Mutating a nanobody against a RelE/ParE family toxin

The target is a bacterial type II toxin-antitoxin system RelE/ParE family toxin: MRIQILDLAKEDLVAGYRFYEKQEAGLGAYFLRHLYTDIDGLAITAGTHLKPYRHFHRALSKRFPFAIFYTVEDKVVKVRAITDCCRRPSWIRRHLRGA

The starting nanobody, numbered sequentially rather than by an antibody scheme, is: QVQLVESGGGLVQPGGSLRLSCAASGFTLDDYNVIILGWFRQAPGQGLEAVAAIFVRIDLTYYADSVKGRFTISRDNSKNTLYLQMNSLRAEDTAVYYCAANLYGRGSPGPGRSYWGQGTLVTVSS

Folding the sequences together gives this model.
């Protein structure tokens, strides 16, 4: 399947980069590399993940404590949000309203 | 062989402007393997700070809070060159500025491959 990263998820990736890069120079790039690898894996695994938030599938990053929220539309995996797993469910629900 | 070569540093008065250039060779700036193209700086006695970056895959830019609204990162893919336009310069912008590229590595779970230029000195002084 083809992968499209939507605007909210793009901003989520930038926020994650900023968070990790402040901790250590280069850690932001490491975060992005692993998240991109997780996202690319959805080309094979899309549609197999549970939907804990309405119509959004949730895949967990293999390396980082982040969840990737996506939908599948016309054989396109649309990545809609990427959130820190430590966020409270109410924060995640609010964030997903902009997805 | 990947190389990054900075130019455009120098002495400038507060409130002035400079444009830094970074000529890349051995890869193209728009290659899908490029994760980040960026400018970093190190002031005397300070650690390395990310100043501005292009997130190539998602076509977005990042700026450190200290430079947002004053600095603009850009690239010219036809010249394979990354730029940093620095306006409204302040004394605290005095640093060695480094061009950097992070490329997607082969199969490794590590940070990928990071390439750095030699640095160019920017001095902001009255």
């Amino acid at each position: 399947m083809r992968i499209q990263i939507l605007d909210l998820a793009k901003e989520d990736l930038v926020a994650g980069y900023r968070f990790y890069e402040k901790q250590e120079a280069g850690l932001g790039a490491y975060f992005l590399r692993h998240l991109y690898t997780d996202i690319d894996g959805l080309a094979i695994t899309a549609g197999t993940h549970l939907k804990p938030y309405r119509h959004f599938h949730r895949a967990l990053s293999k390396r980082f404590p982040f969840a990737i929220f996506y939908t599948v539309e016309d054989k396109v995996v649309k990545v809609r949000a990427i959130t820190d797993c430590c966020r409270r469910p109410s924060w995640i629900r609010r964030h997903l309203r902009g997805a | 062989q990947v190389q990054l070569v900075e130019s455009g540093g120098g002495l400038v008065q507060p409130g002035g402007s400079l444009r830094l250039s970074c000529a890349a060779s051995g890869f193209t700036l728009d290659d899908y393997n490029v994760i980040i193209l960026g400018w970093f700086r190190q002031a005397p006695g300070q650690g390395l700070e990310a100043v501005a970056a292009i997130f190539v895959r998602i076509d977005l830019t990042y700026y450190a809070d200290s430079v947002k609204g004053r600095f603009t990162i850009s690239r010219d893919n036809s010249k394979n060159t990354l730029y940093l336009q620095m306006n409204s310069l302040r004394a605290e912008d005095t640093a060695v500025y480094y061009c950097a590229a992070n490329l997607y590595g082969r199969g490794s779970p590590g940070p990928g491959r990071s390439y750095w230029g030699q640095g160019t000195l920017v001095t902001v002084s009255s």

All structures and binding effects here are computed predictions, not experimental measurements.

Problem. In the binder's CDR2, Arg57 lies against target Tyr36 and forms a salt bridge with Asp40, while Ile58 contacts target Ile5, Lys10 and Leu13. Would R57S/I58G be a step backward?

Solution. Yes, predicted binding worsens sharply, and the starting design remains the parent. No reliable bound arrangement emerges. Losing both a charge pair and a hydrophobic side chain is a plausible cause, though their effects cannot be separated.

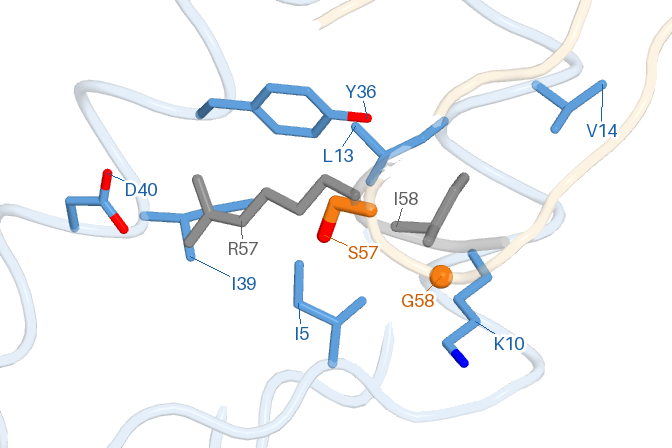
R57S/I58G is overlaid on the parent's pose near target Ile5, Leu13, Tyr36 and Asp40, with old side chains gray, new ones orange and target residues blue. Each close-up shows one of several predicted models, with close polar atoms joined by dashes; the text counts only contacts that most of the models share.

Problem. I58D/P111W changes the same Ile58 along with CDR3's Pro111, which rests on target Tyr30. Would dropping this variant mean missing a better binder?

Solution. No, drop it; computed binding declines steeply, leaving its contacts uncertain. Aspartate may be costly to bury beside target Ile5 and Leu13, but the bulky tryptophan could also contribute.

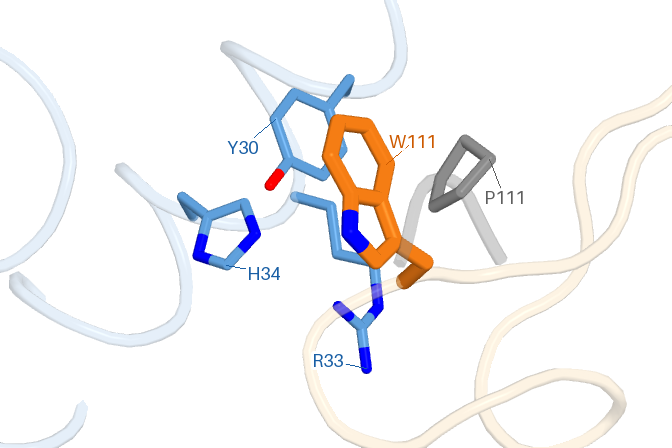
P111W is overlaid on the parent's pose beside target Tyr30, Arg33 and His34.

Problem. R57I/P109S replaces the binder's partner for target Asp40 and also CDR3's Pro109, whose backbone hydrogen-bonds to target Arg33. Does the binder hold on any differently?

Solution. Yes, it is predicted to lose much of its hold, with no dependable placement on the target. Isoleucine cannot form the salt bridge, although this pair alone cannot show which mutation is responsible.

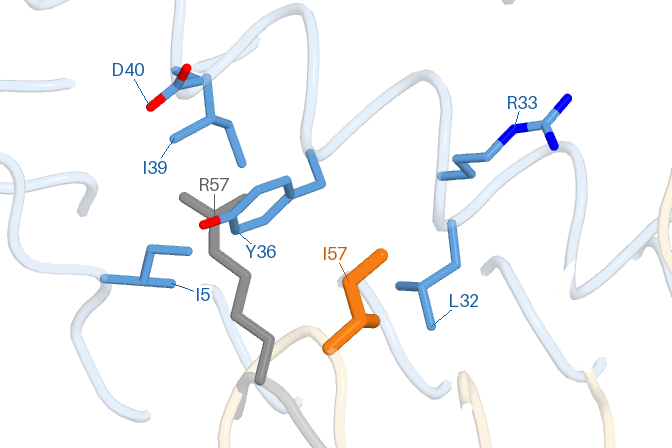
R57I appears with target Ile5, Tyr36, Ile39 and Asp40.

Problem. Asn33 in the binder's CDR1 makes no lasting contact with the target. Would N33S set the binder back?

Solution. No, the prediction is more like standing still, and the parent stays. Serine makes no lasting contact either, which probably explains the indifference.

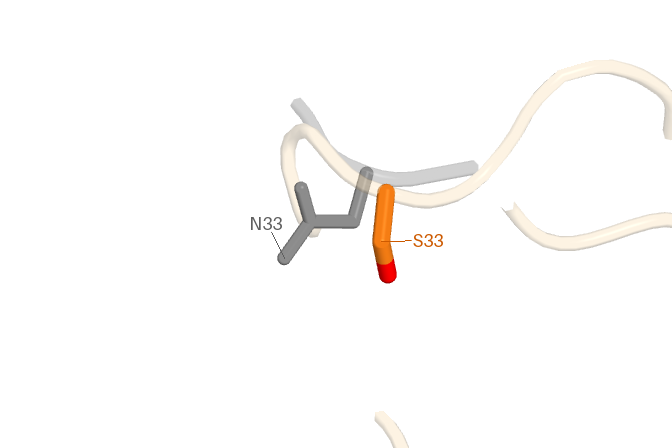
N33S is shown with no target residue near enough to draw.

Problem. P109S now comes alone, at the binder position whose backbone bonds to target Arg33. Would leaving it out mean overlooking a better binder?

Solution. No, it is expected to bind about the same and is not kept. Ser109 has no consistent target contact, so that hydrogen bond seems dispensable. This points to R57I as the likely cause of the earlier pair's decline.

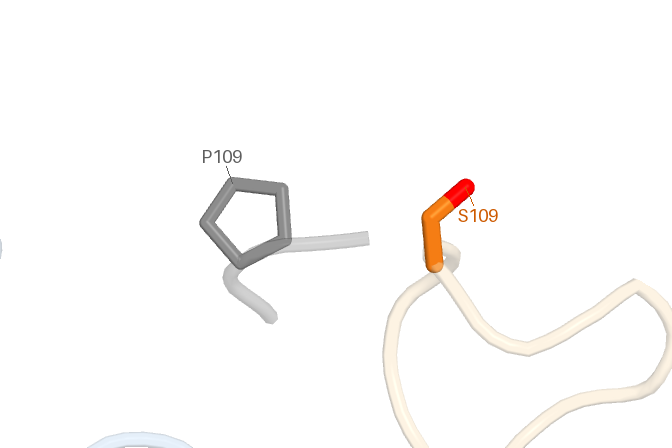
P109S is shown with the parent overlaid on the variant's pose and no target residue in drawing range.

Problem. CDR1's Ile35 touches target Leu32 and Arg33, and CDR2's Leu60 touches target Lys10. If we swap in I35V/L60M, does the grip change?

Solution. Yes, the modelled grip improves, and this variant becomes the parent. Val35 keeps the same neighbors, while Met60 reaches target Glu11 and Val14 as well as Lys10. The longer, flexible methionine may cover this helix better, but neither mutation is tested alone.

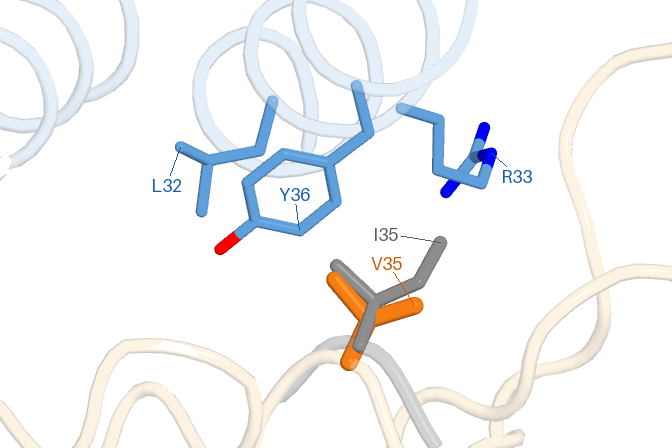
I35V appears with target Leu32, Arg33 and Tyr36.

Problem. Binder Ile58 sits against target Ile5, Lys10 and Leu13, now with a backbone hydrogen bond to Lys10, and CDR3's Tyr104 leans on target Arg33. Would I58Q/Y104E be a step backward?

Solution. Yes, a large one in predicted binding, with no clear docking position. Glutamine probably suits the hydrophobic patch poorly, and glutamate, despite its possible attraction to target Arg33, gives up the aromatic ring. Either could matter.

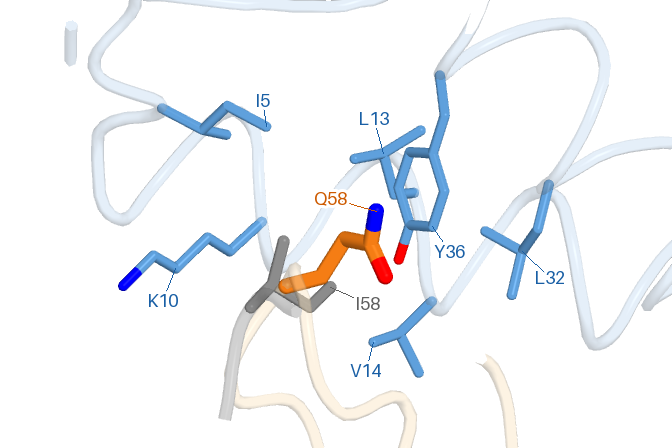
I58Q is overlaid on the parent's pose among target Ile5, Lys10, Leu13 and Leu32.

Problem. I58Q/G112Y pairs that same CDR2 mutation with one at CDR3's Gly112, which only grazes target Arg33. Would discarding it cost us a better binder?

Solution. No, computed binding falls heavily, and the placement is again uncertain. The shared I58Q is the natural suspect, although a large tyrosine replacing glycine could also disturb CDR3.

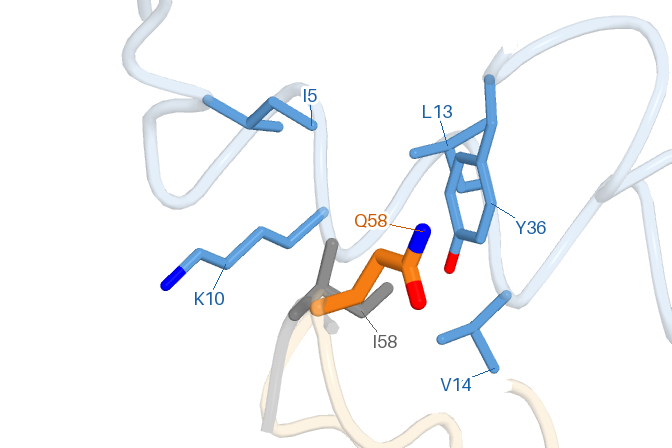
I58Q is set on the parent's pose near target Ile5, Lys10, Leu13 and Val14.

Problem. CDR2's Asp59 has no stable target contact, while CDR3's Asn102 touches target Ala29 and hydrogen-bonds to Arg33. Does D59G/N102D alter the binder's hold?

Solution. Yes, it is predicted to hold on better and becomes the parent. Asp102 still touches target Ala29 and now forms a salt bridge with Arg33, while Gly59 remains without a regular partner. The charge pair is the likeliest explanation, but glycine could also help by changing loop flexibility.

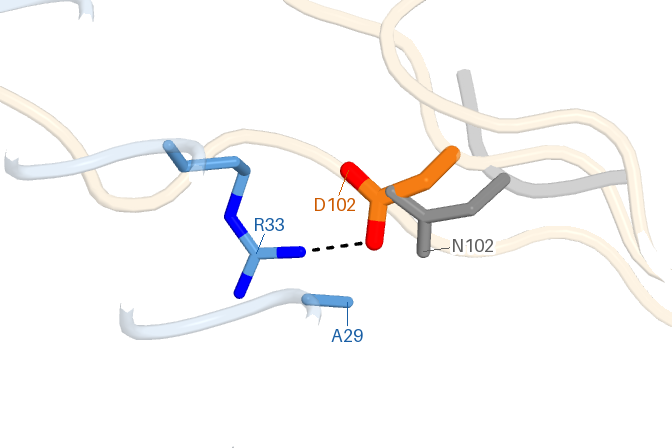
N102D appears with target Ala29 and Arg33.

Problem. Binder Arg57 still contacts target Tyr36 and pairs with Asp40. Would R57Y lose ground?

Solution. Yes, modelled binding is far worse. Tyr57 lies against target Ile5 and Tyr36, and binder Tyr104 gains a hydrogen bond to target Asp40, but the salt bridge is gone. As with isoleucine, a neutral side chain seems unable to replace arginine here.

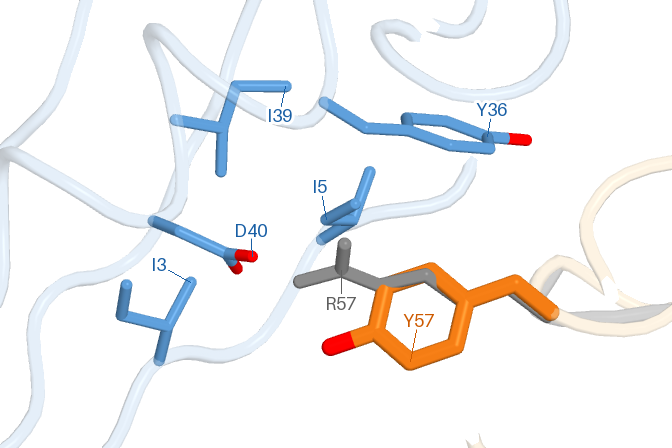
R57Y appears with target Ile3, Ile5, Tyr36, Ile39 and Asp40.

Problem. D102L replaces the binder aspartate that touches target Ala29 and pairs with Arg33. Would passing it over mean missing an improvement?

Solution. No, predicted binding drops sharply, and no trustworthy complex emerges. Leucine offers target Arg33 neither a charge nor a side-chain hydrogen bond, which likely explains why aspartate and asparagine are better tolerated.

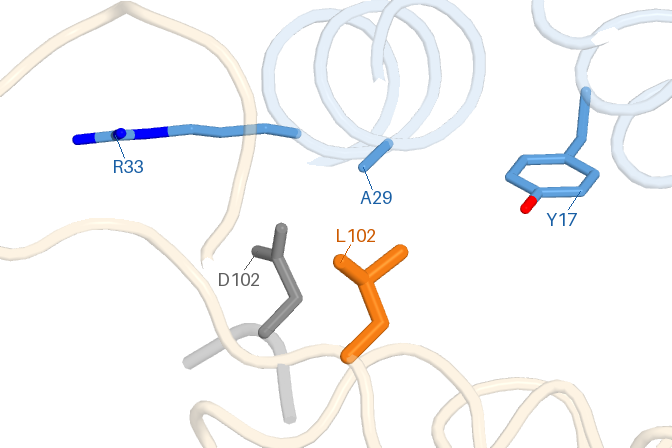
D102L appears with target Tyr17, Ala29 and Arg33.

Problem. CDR3's Ser114 just brushes target Arg33. With S114L swapped in, does the binder hold on any differently?

Solution. Not really; the prediction is much as before, and the parent stays. Leu114 just brushes target Ala29, and binder Arg113 comes near the likewise positive target Arg33. These changes may be too peripheral to matter.

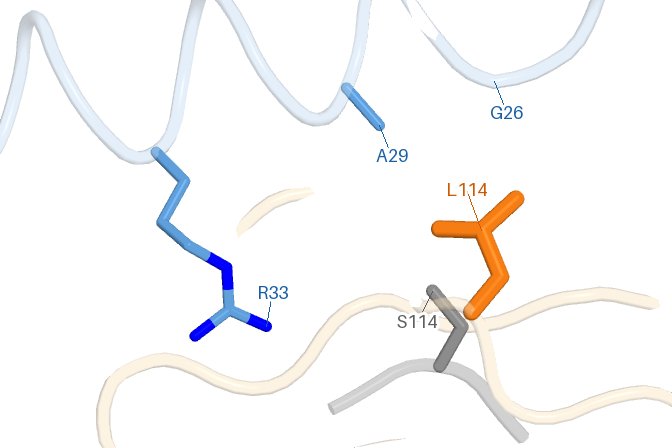
S114L appears with target Gly26, Ala29 and Arg33.

Problem. CDR2's Phe55 nestles against target Val14, Tyr17 and Leu32, whereas CDR3's Arg106 has no regular target partner. Would F55V/R106H be a setback?

Solution. Yes, computed binding worsens greatly, with no well-defined bound position. Valine is probably too small to fill the space of the aromatic ring, though an effect of His106 is not excluded.

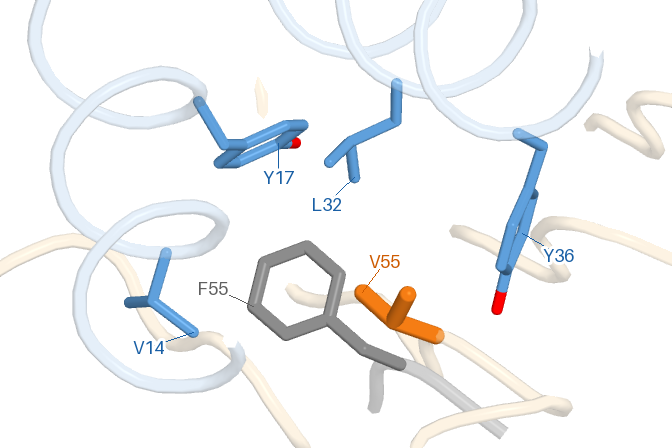
F55V appears with target Val14, Tyr17, Leu32 and Tyr36.

Problem. CDR3's Gly105 makes no persistent target contact. Would dropping G105L mean losing a better binder?

Solution. No, expected binding is about the same, so it is not carried forward. Leucine finds no lasting partner either, and added hydrophobic bulk presumably gains little without one.

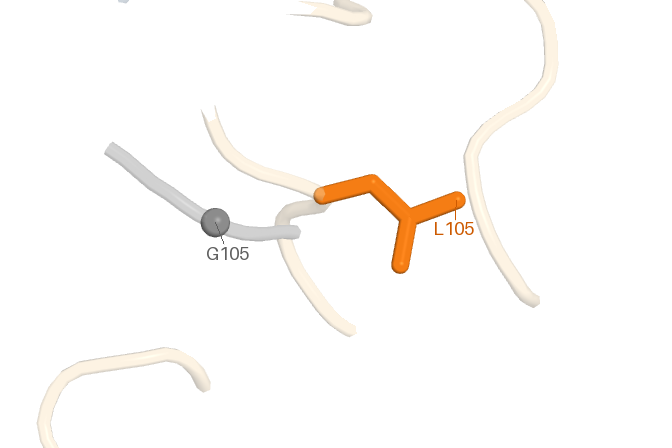
G105L is shown with no target residue close enough to include.

Problem. Binder Ile58 now touches target Ile5, Lys10, Leu13 and Tyr36, and binder Asp102 meets target Ala29 and Arg33. Does I58G/D102L change the grip?

Solution. Yes, the predicted grip is far weaker, and the contacts cannot be assigned reliably. D102L alone already has such an effect, so this variant says little about glycine at position 58.

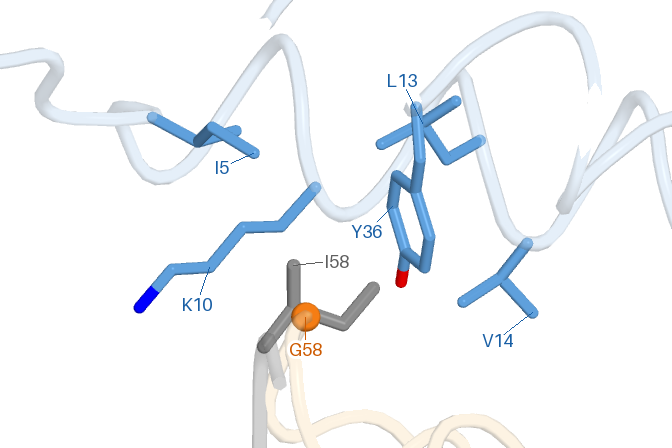
I58G is overlaid on the parent's pose near target Ile5, Lys10, Leu13 and Tyr36.

Problem. F55V/G112S changes the binder ring that meets target Val14, Tyr17 and Leu32, plus the glycine that skims target Arg33. Would it be a step backward?

Solution. Yes, modelled binding is much worse, without a settled position on the target. Two steep declines with different companion mutations suggest that losing Phe55 is the common cause.

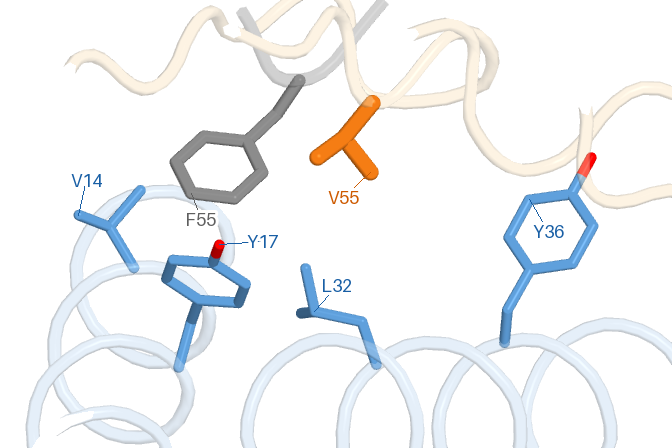
F55V is shown beside target Val14, Tyr17, Leu32 and Tyr36.

Problem. CDR1's Ile36 rests against target Tyr17, Ala29 and Leu32. Would dropping I36Q from the panel mean missing a better binder?

Solution. Yes, keep it; it is predicted to bind better and becomes the parent. Gln36 gives up target Ala29 and Leu32 but stays against Tyr17 and adds a hydrogen bond to it. That polar interaction plausibly outweighs the lost hydrophobic contact.

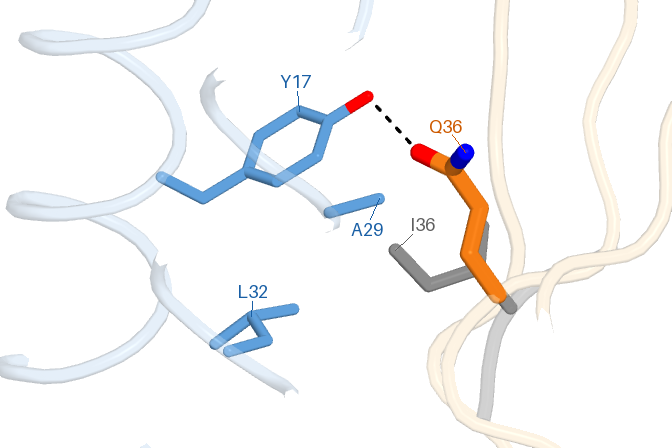
I36Q appears with target Tyr17, Ala29 and Leu32.

The best design overall carries I35V/I36Q/D59G/L60M/N102D and is predicted to bind far better than the start, with a confidently modelled interface: QVQLVESGGGLVQPGGSLRLSCAASGFTLDDYNVVQLGWFRQAPGQGLEAVAAIFVRIGMTYYADSVKGRFTISRDNSKNTLYLQMNSLRAEDTAVYYCAADLYGRGSPGPGRSYWGQGTLVTVSS

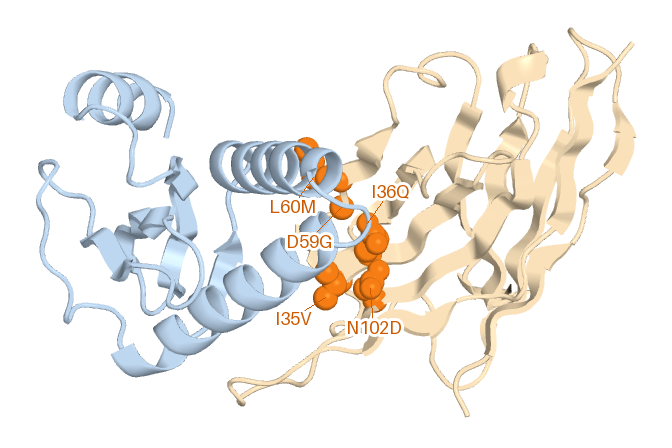
The final complex shows the target in pale blue and the binder in pale orange, with side chains that differ from the start as orange spheres.

On this largely helical target surface, the predictions favor hydrophobic contacts supported by matched charges. In the binder's CDR2, they favor aromatic Phe55 against target Val14, Tyr17 and Leu32, and aliphatic Ile58 against target Ile5, Lys10 and Leu13, although both are tested only in paired mutations. They also favor positive Arg57 opposite target Asp40, negative Asp102 opposite target Arg33, and a hydrogen-bonding Gln36 beside target Tyr17. The binder's compact Val35 and flexible Met60 are favored as a pair. Its Tyr62 adds contact with target Tyr17 and Arg18, and its Tyr104 with target Arg33 and Tyr36.

The predictions argue against shrinking binder Phe55, making Ile58 tiny or polar, removing the charge of Arg57, or putting a hydrophobic residue in place of Asp102. The single mutations tried at binder positions 33, 105, 109 and 114 make little predicted difference.